# Mutating a minibinder against a NUDIX hydrolase

Our target is a NUDIX hydrolase from Tunicatimonas.

Target sequence: MNPTPERIHAQFGNQVRVRVCAICFSGDDLLLIAHRGLTEEGYFIAPPGGGIEFGESAEEALYREVEEETGLQIDKPQFLFVHEFIGPPLHAIELFFSADIRGGTLKVGTDPEMEDSGQIIERVQFMSPQEIYAEQKGQFHQIIRHCNHPKELLSLRGYFKFDNKTRN

Starting binder sequence: NKKEIKSMIDKLLMIMAYLYNYLEQLLKEENSGDDSKNSYFSKFSGNKSPSEQIKEVKRRLKRIEKIIFFLRRRLKEEEKQ

Structure prediction before any mutation:
């Protein structure tokens, strides 16, 4: 029996999640994380980010998620835009910030519970615009596809939505 | 710890959302009989047929469900302490 998105969402209490996402550049190259699991050879590729925890500000979550996932330390977060992602089993409000790289050493965060099953995060890297738009084995976060060049992300303002509810 | 478990669940839910969207598109392609490689997801499938890709996506969804279920139980245990 194959799980349905609605059944997985019900297991997690049908919650709307609030996430933060960091837009960080080295030159023209965007900081991105490739996650295993989309296909055997495919990746889900997105900026560093994750859920805000109770009692944590959005900026605190941003610092924490970037360091946990990439080993990098950021500063000067500046809010850009909101992206709502509705694609069961996930319903998320994503707060996008730009930030500067201040320090740290780039490294892949670990998934210690998943050692025998394989690691979810495959790579952490700065990707050039050419690499991003030539990528054939990865699916990027929808907001990246909204742009013709990754630097356009720094100029986005307002509210964006990806709504992939089952039609009809 | 609880923070790491929550972060992993968050990532896996997003991956599952993209996998379900991908599965939906593959099923449309298989049902239409369209052999075109210009679909939204064809770029990262390699040379695999839609039928092979559907099987792979379903297997990955099952594996991720098991991982999420494990992490959810682990999170509940951490919250009791």
């Amino acid at each position: 029996m194959n799980p349905t998105p609605e059944r997985i969402h019900a297991q997690f209490g049908n919650q709307v999640r609030v996430r933060v996402c960091a837009i960080c550049f080295s030159g023209d190259d965007l900081l991105l994380i490739a996650h295993r699991g989309l296909t055997e050879e495919g990746y889900f590729i997105a900026p560093p980010g994750g859920g805000i925890e109770f009692g944590e500000s959005a900026e605190e979550a941003l610092y924490r998620e970037v360091e946990e996932e990439t080993g990098l330390q950021i500063d000067k977060p500046q809010f850009l835009f909101v992206h709502e992602f509705i694609g069961p089993p996930l319903h998320a409000i994503e707060l996008f910030f730009s930030a500067d790289i201040r320090g740290g050493t780039l490294k892949v965060g670990t998934d210690p519970e998943m050692e025998d099953s394989g690691q979810i995060i495959e790579r952490v890297q700065f990707m050039s615009p050419q690499e991003i738009y030539a990528e054939q084995k990865g699916q990027f976060h929808q907001i990246i596809r909204h742009c013709n060049h990754p630097k356009e992300l720094l100029s986005l303002r307002g509210y964006f939505k990806f709504d992939n509810k089952t039609r009809n | 710890n609880k923070k790491e478990i929550k972060s992993m669940i968050d990532k896996l839910l997003m991956i599952m959302a993209y996998l379900y969207n991908y599965l939906e598109q593959l099923l449309k392609e298989e049902n239409s009989g369209d052999d075109s490689k210009n679909s939204y997801f064809s770029k990262f499938s390699g040379n695999k047929s839609p039928s092979e890709q559907i099987k792979e996506v379903k297997r990955r969804l099952k594996r991720i469900e098991k991982i999420i279920f494990f992490l959810r139980r682990r999170l509940k245990e951490e919250e009791k302490q």

Every structure here is computed, and every statement about binding is a prediction from a modeled interface, not a measurement.

## K3S/E4R/M8Q

Predicted binding to the target, given K3S/E4R/M8Q in the binder's first helix, rises. K3 lay against target E53, whereas the smaller S3 hydrogen-bonds to target R64. E4 had no lasting partner, but R4 reaches the backbone of target T110 with a hydrogen bond. Position 8 only grazes the target, before and after. The new polar contacts may help, though we cannot divide the credit. This design becomes our reference, the best so far and the base for further mutations.

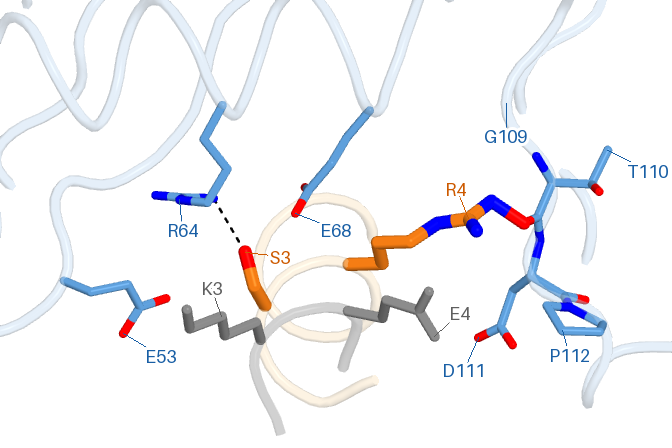
K3S and E4R near target E53, R64 and T110, with old side chains in gray, new ones in orange and target residues in blue. In every panel, a dashed line is a polar contact in that particular model; the text counts only contacts that most of the models share.

## L13F/F44K/R72Q

The L13F/F44K/R72Q variant is predicted to bind worse. In the first helix, F13 keeps leucine's contacts with target F12, P89 and L90 and adds I8. In the second, Q72 rests on target F12 as arginine did. The clearest change is in the binder's loop, where F44 lay along target residues 136 to 139 and lysine finds no stable hold. That is my suspect, but the reference stays whichever mutation is responsible.

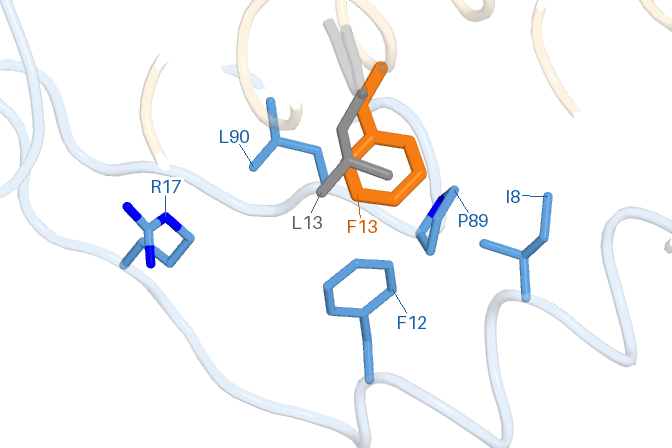
L13F among target I8, F12, R17, P89 and L90.

## S3V/R60K/E78N

Predicted affinity following S3V/R60K/E78N turns out lower. In the reference, S3 hydrogen-bonds to target R64, R60 leans on target T39, and E78 has no regular partner. Valine cannot make serine's side-chain bond, but this variant cannot be placed reliably on the target, so we have no new contacts to explain the result.

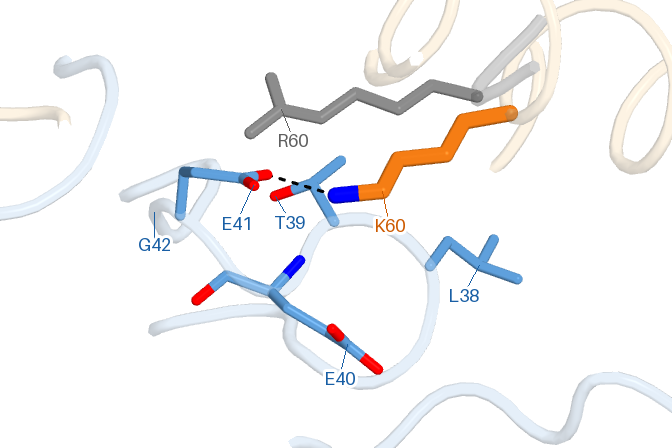
R60K beside target L38, T39 and E40.

## Y40Q

We score Y40Q, and the computed verdict is neutral. The loop tyrosine touched target Q139, while glutamine settles on nothing. In this reference, then, the ring seems to contribute little. We keep the tyrosine.

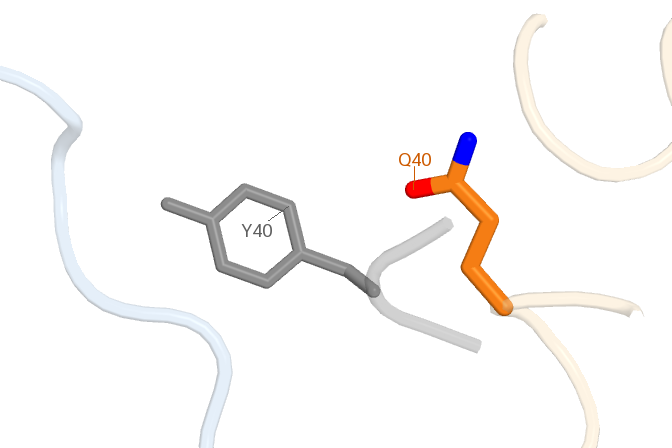
Y40Q, with the old binder overlaid on the new pose and no target residue near enough to draw.

## A17G/E56N/F69L

With A17G/E56N/F69L, modeled binding rises. Glycine gives up alanine's snug contact with target F85 and G87. Position 56 has no persistent partner either way, while L69 meets target R7 and I8, which phenylalanine did not. Notice also the unmutated binder Y40: it now hydrogen-bonds to target Q139 and the backbone of F140. The benefit could come from the second helix, the better-seated loop, or both. This is the new reference.

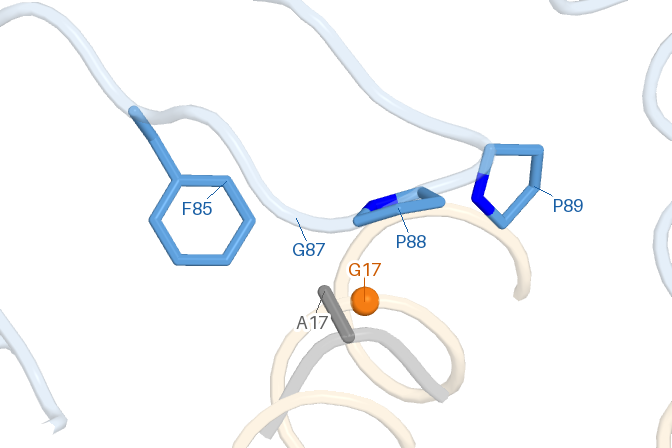
A17G next to target F85, G87, P88 and P89.

## R72Q

The R72Q variant is expected to bind better. Glutamine preserves arginine's hydrogen bond to target Q11, and its close contact moves from Q11 to F12. A shorter, neutral side chain may sit more comfortably against this target helix. We saw this mutation in a losing trio on an earlier reference, which shows how little a group says about each member. We carry it forward.

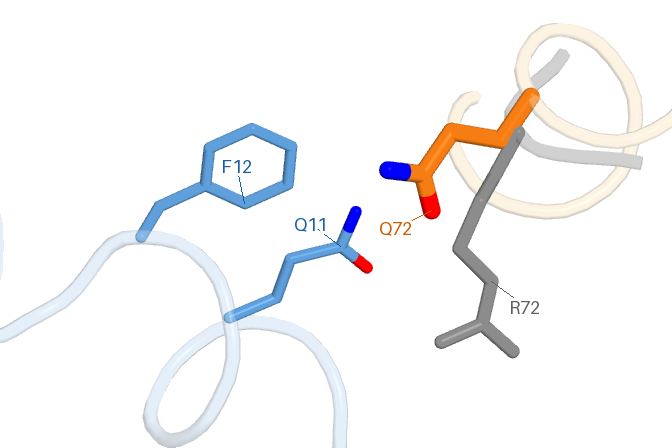
R72Q beside target Q11 and F12.

## F44L

Computed affinity following F44L turns out lower. The binder's phenylalanine spanned target L38, T39 and residues 137 to 139, but leucine just brushes T39. Binder Y40 also loses its hydrogen bonds to target Q139 and F140. Being hydrophobic is apparently not enough here; the broad ring may help seat the whole loop.

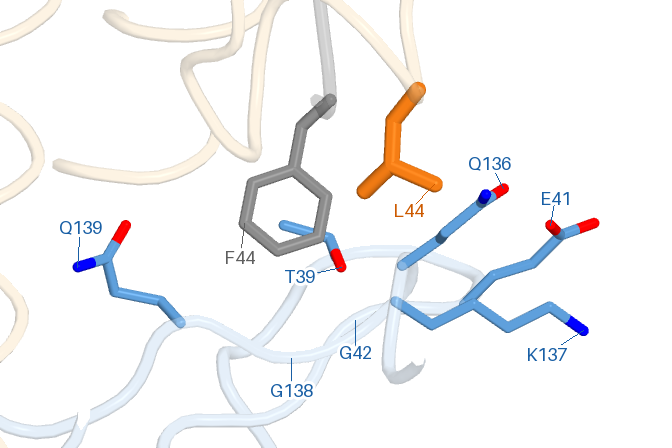
F44L near target T39, K137, G138 and Q139.

## N21V/Y40P/E65S

For N21V/Y40P/E65S, the predicted verdict is a loss. V21 gives up a hydrogen bond to the backbone of target I86 but lies against F162 and N164. S65 removes a negative charge near target E6 and stays on I8. P40 abandons all of tyrosine's contacts, including those with target Q139, F140 and Q142. The loop looks the likeliest cause, although this design cannot establish that.

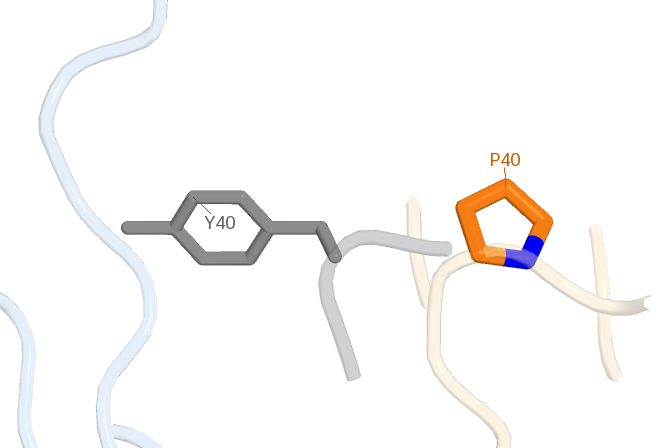
Y40P, with the old binder superimposed on the new pose and no target residue within drawing range.

## N56E

Predicted binding, given N56E, drops. Asparagine made no consistent contact, and restoring the original glutamate puts a negative charge near target E40. Repulsion is a reasonable inference, and it suggests that E56N contributed to the earlier gain. N56 stays.

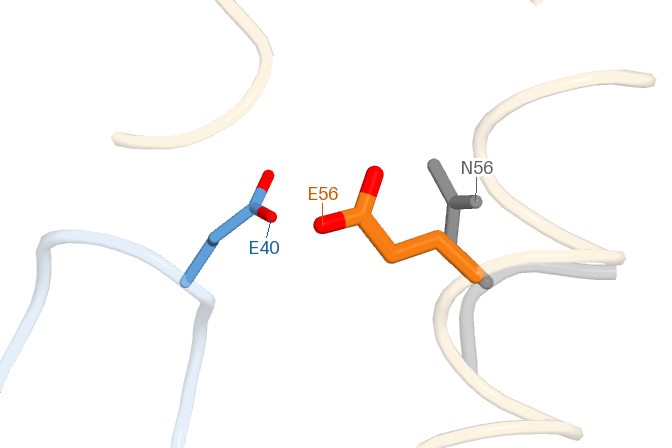
N56E near target E40.

## N21V

The N21V variant binds better in the model. Valine loses the hydrogen bond to target I86's backbone and keeps the contact with N164. Elsewhere, binder K6 picks up target E53, and Q8 picks up D111, while a few other contacts lapse. Local contacts do not really explain the gain, which may reflect a subtle reseating of the helix. This becomes the reference.

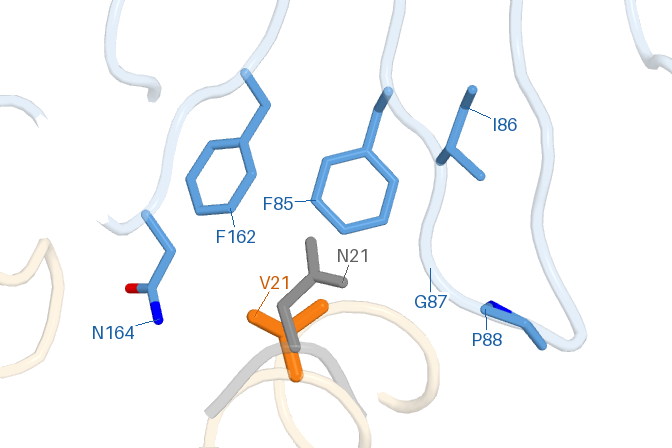
N21V near target I86, F162 and N164.

## Y40P/F44L/N56E

Predicted affinity following Y40P/F44L/N56E turns out much lower. Binder Y40 now contacts target Q139, Q142 and F162, and hydrogen-bonds to Q139, F140 and N164. Proline retains only the Q139 bond and the F162 contact. L44 reaches the same target residues as phenylalanine this time, while E56 again approaches target E40. Loop damage and repulsion may both contribute.

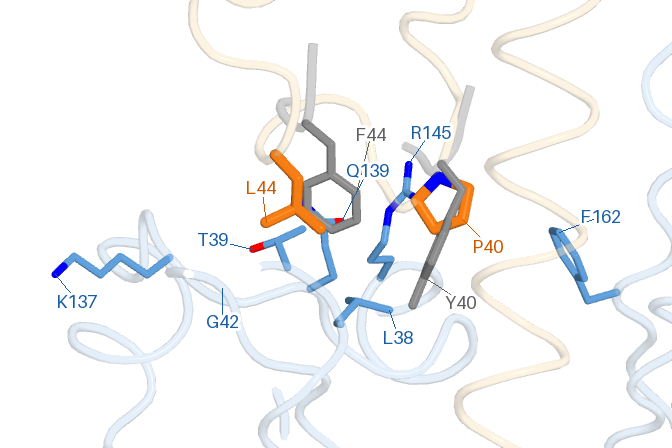
Y40P and F44L near target L38, T39, Q139 and F162.

## Y40P

We score Y40P alone, and the computed verdict is a large loss. Tyrosine's network gives way to a glancing contact with target Q139. Proline lacks both the aromatic ring and a backbone NH, and it restricts the loop's shape. Why was glutamine tolerated earlier? Y40 was then only lightly engaged, and glutamine keeps an ordinary backbone. We cannot tell which difference matters more.

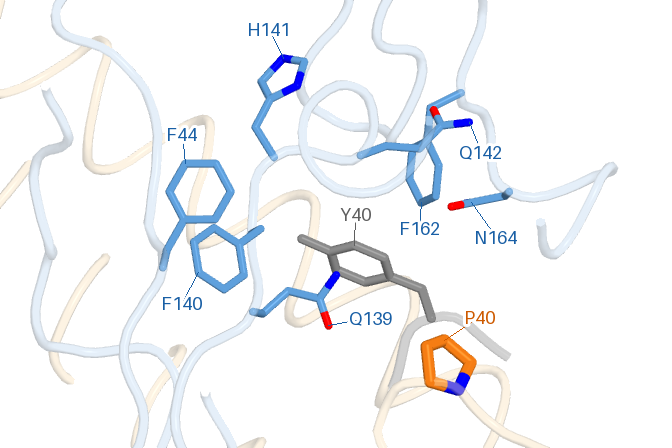
Y40P near target Q139, F140, Q142, F162 and N164.

## K11N

Modeled binding, given K11N, drops. The binder's lysine forms a salt bridge with target E69 and hydrogen-bonds to H35 and the backbone of G49. Asparagine still touches H35 and I120 and hydrogen-bonds to E69, but loses the salt bridge and lysine's hydrogen bonds. Length and positive charge seem worth having here, even with target R19 nearby.

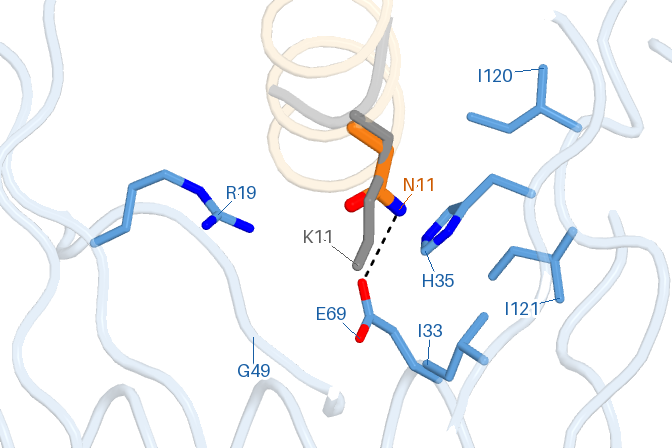
K11N among target R19, H35, G49, E69 and I120.

## M16L/K43H/E65S

The M16L/K43H/E65S variant is predicted to bind worse. L16 keeps target I8 but trades P89 for L90. H43 hydrogen-bonds to target Q139, where lysine bonded to the backbone of G138. S65 keeps target I8 and lets go of P5. These are modest exchanges, and none clearly accounts for the outcome.

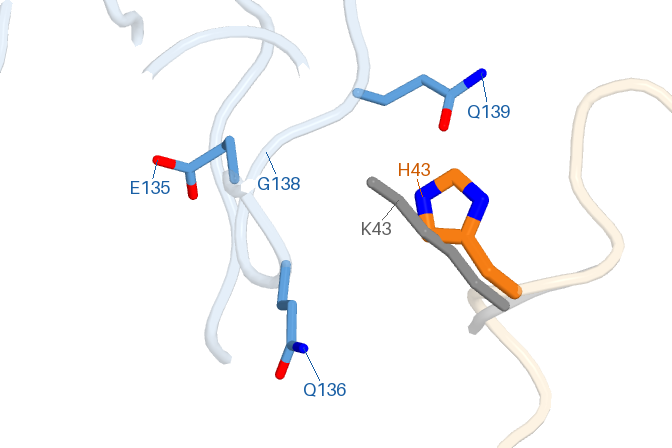
K43H beside target E135, Q136, G138 and Q139.

## Y20E

Expected affinity following Y20E turns out far lower. The binder's tyrosine rests on target P89, whereas glutamate only skims H9, P88 and P89. Aromatic rings pair well with proline, and a carboxylate is probably a poor cover for that nonpolar surface. A residue with few partners can still matter greatly.

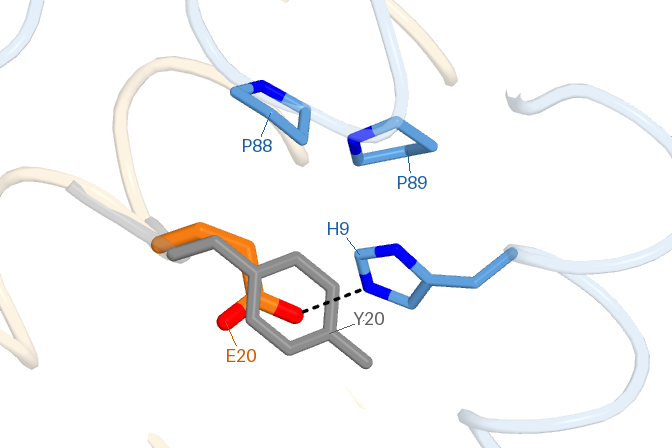
Y20E near target H9, P88 and P89.

## K11N/F44L/R60V

For K11N/F44L/R60V, the predicted verdict is a large loss. N11 hydrogen-bonds to target R19 and E69 but cannot form the salt bridge. L44 touches target G138 and Q139 and leaves L38 and T39. V60 scarcely reaches target L38, whose backbone arginine had hydrogen-bonded. The binder also moves on the target, perhaps because several anchors weaken together. R60V's own share is unknown.

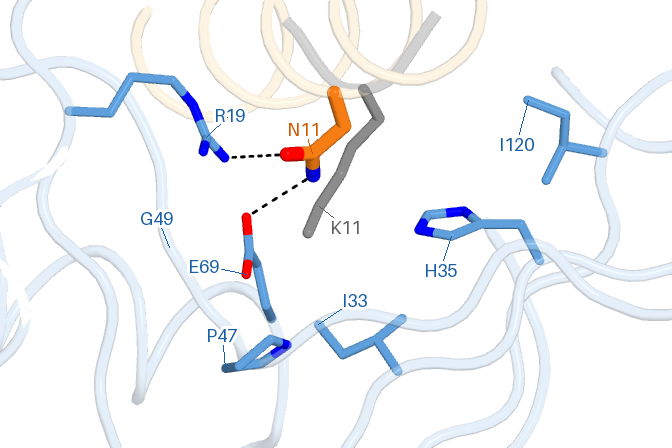
K11N near target R19, H35, G49 and E69.

## Y18F/K37M/F44K

Predicted binding, given Y18F/K37M/F44K, drops sharply. F18 stays against target F44 and F85 but loses F162. M37 grazes target F162 and N164, where lysine had no firm contact. The binder's K44 leaves target L38, T39 and Q139, and binder Y40 loses its bond to target F140. This echoes the other replacements at binder position 44, though none of these three mutations is isolated.

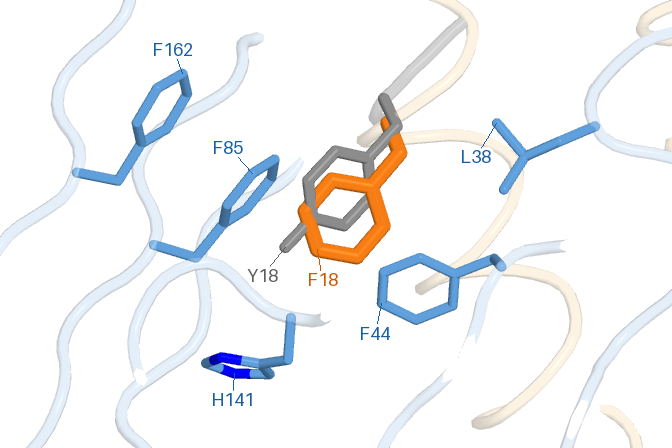
Y18F among target L38, F44, F85, H141 and F162.

## What this target wants

The best design overall is the reference established by N21V. It carries K3S/E4R/M8Q/A17G/N21V/E56N/F69L/R72Q, has a confidently modeled interface, and is predicted to bind far better than the start.

Final binder sequence: NKSRIKSQIDKLLMIMGYLYVYLEQLLKEENSGDDSKNSYFSKFSGNKSPSEQIKNVKRRLKRIEKIILFLQRRLKEEEKQ

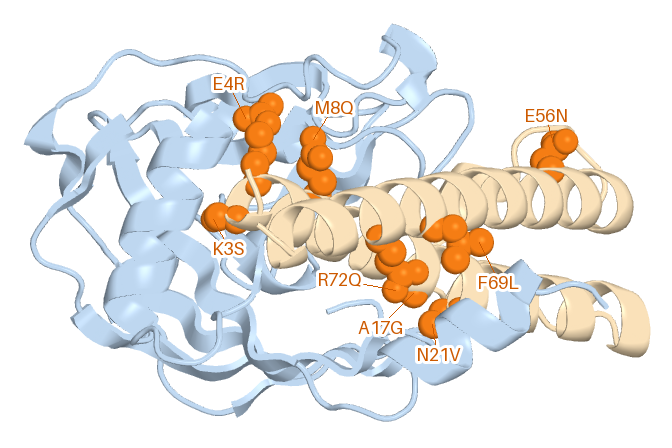
The final complex, with the target in pale blue, the binder in pale orange and side chains that differ from the start as orange spheres.

In the binder's first helix, the predictions favor a long, positive K11 toward target E69, an aromatic Y20 on target P89, and valine over asparagine at 21. Binder L13, M14, I15, M16 and Y18 supply a largely hydrophobic face, and D10 pairs with target R17 and R19, although none of these is tested alone. S3 and R4 add hydrogen bonds, but their benefit is known only as part of a group.

In the loop, the predictions favor F44 across target L38, T39 and Q139, and Y40 with its backbone available for hydrogen bonding. In the second helix, they favor neutral N56 near target E40 and Q72 against target Q11 and F12. The model also retains L69 on target I8 and R60 on target L38, with less direct support.

What the predictions tell us to avoid is proline at binder position 40, glutamate at 20 or 56, a short neutral residue at 11, and giving up the ring at 44.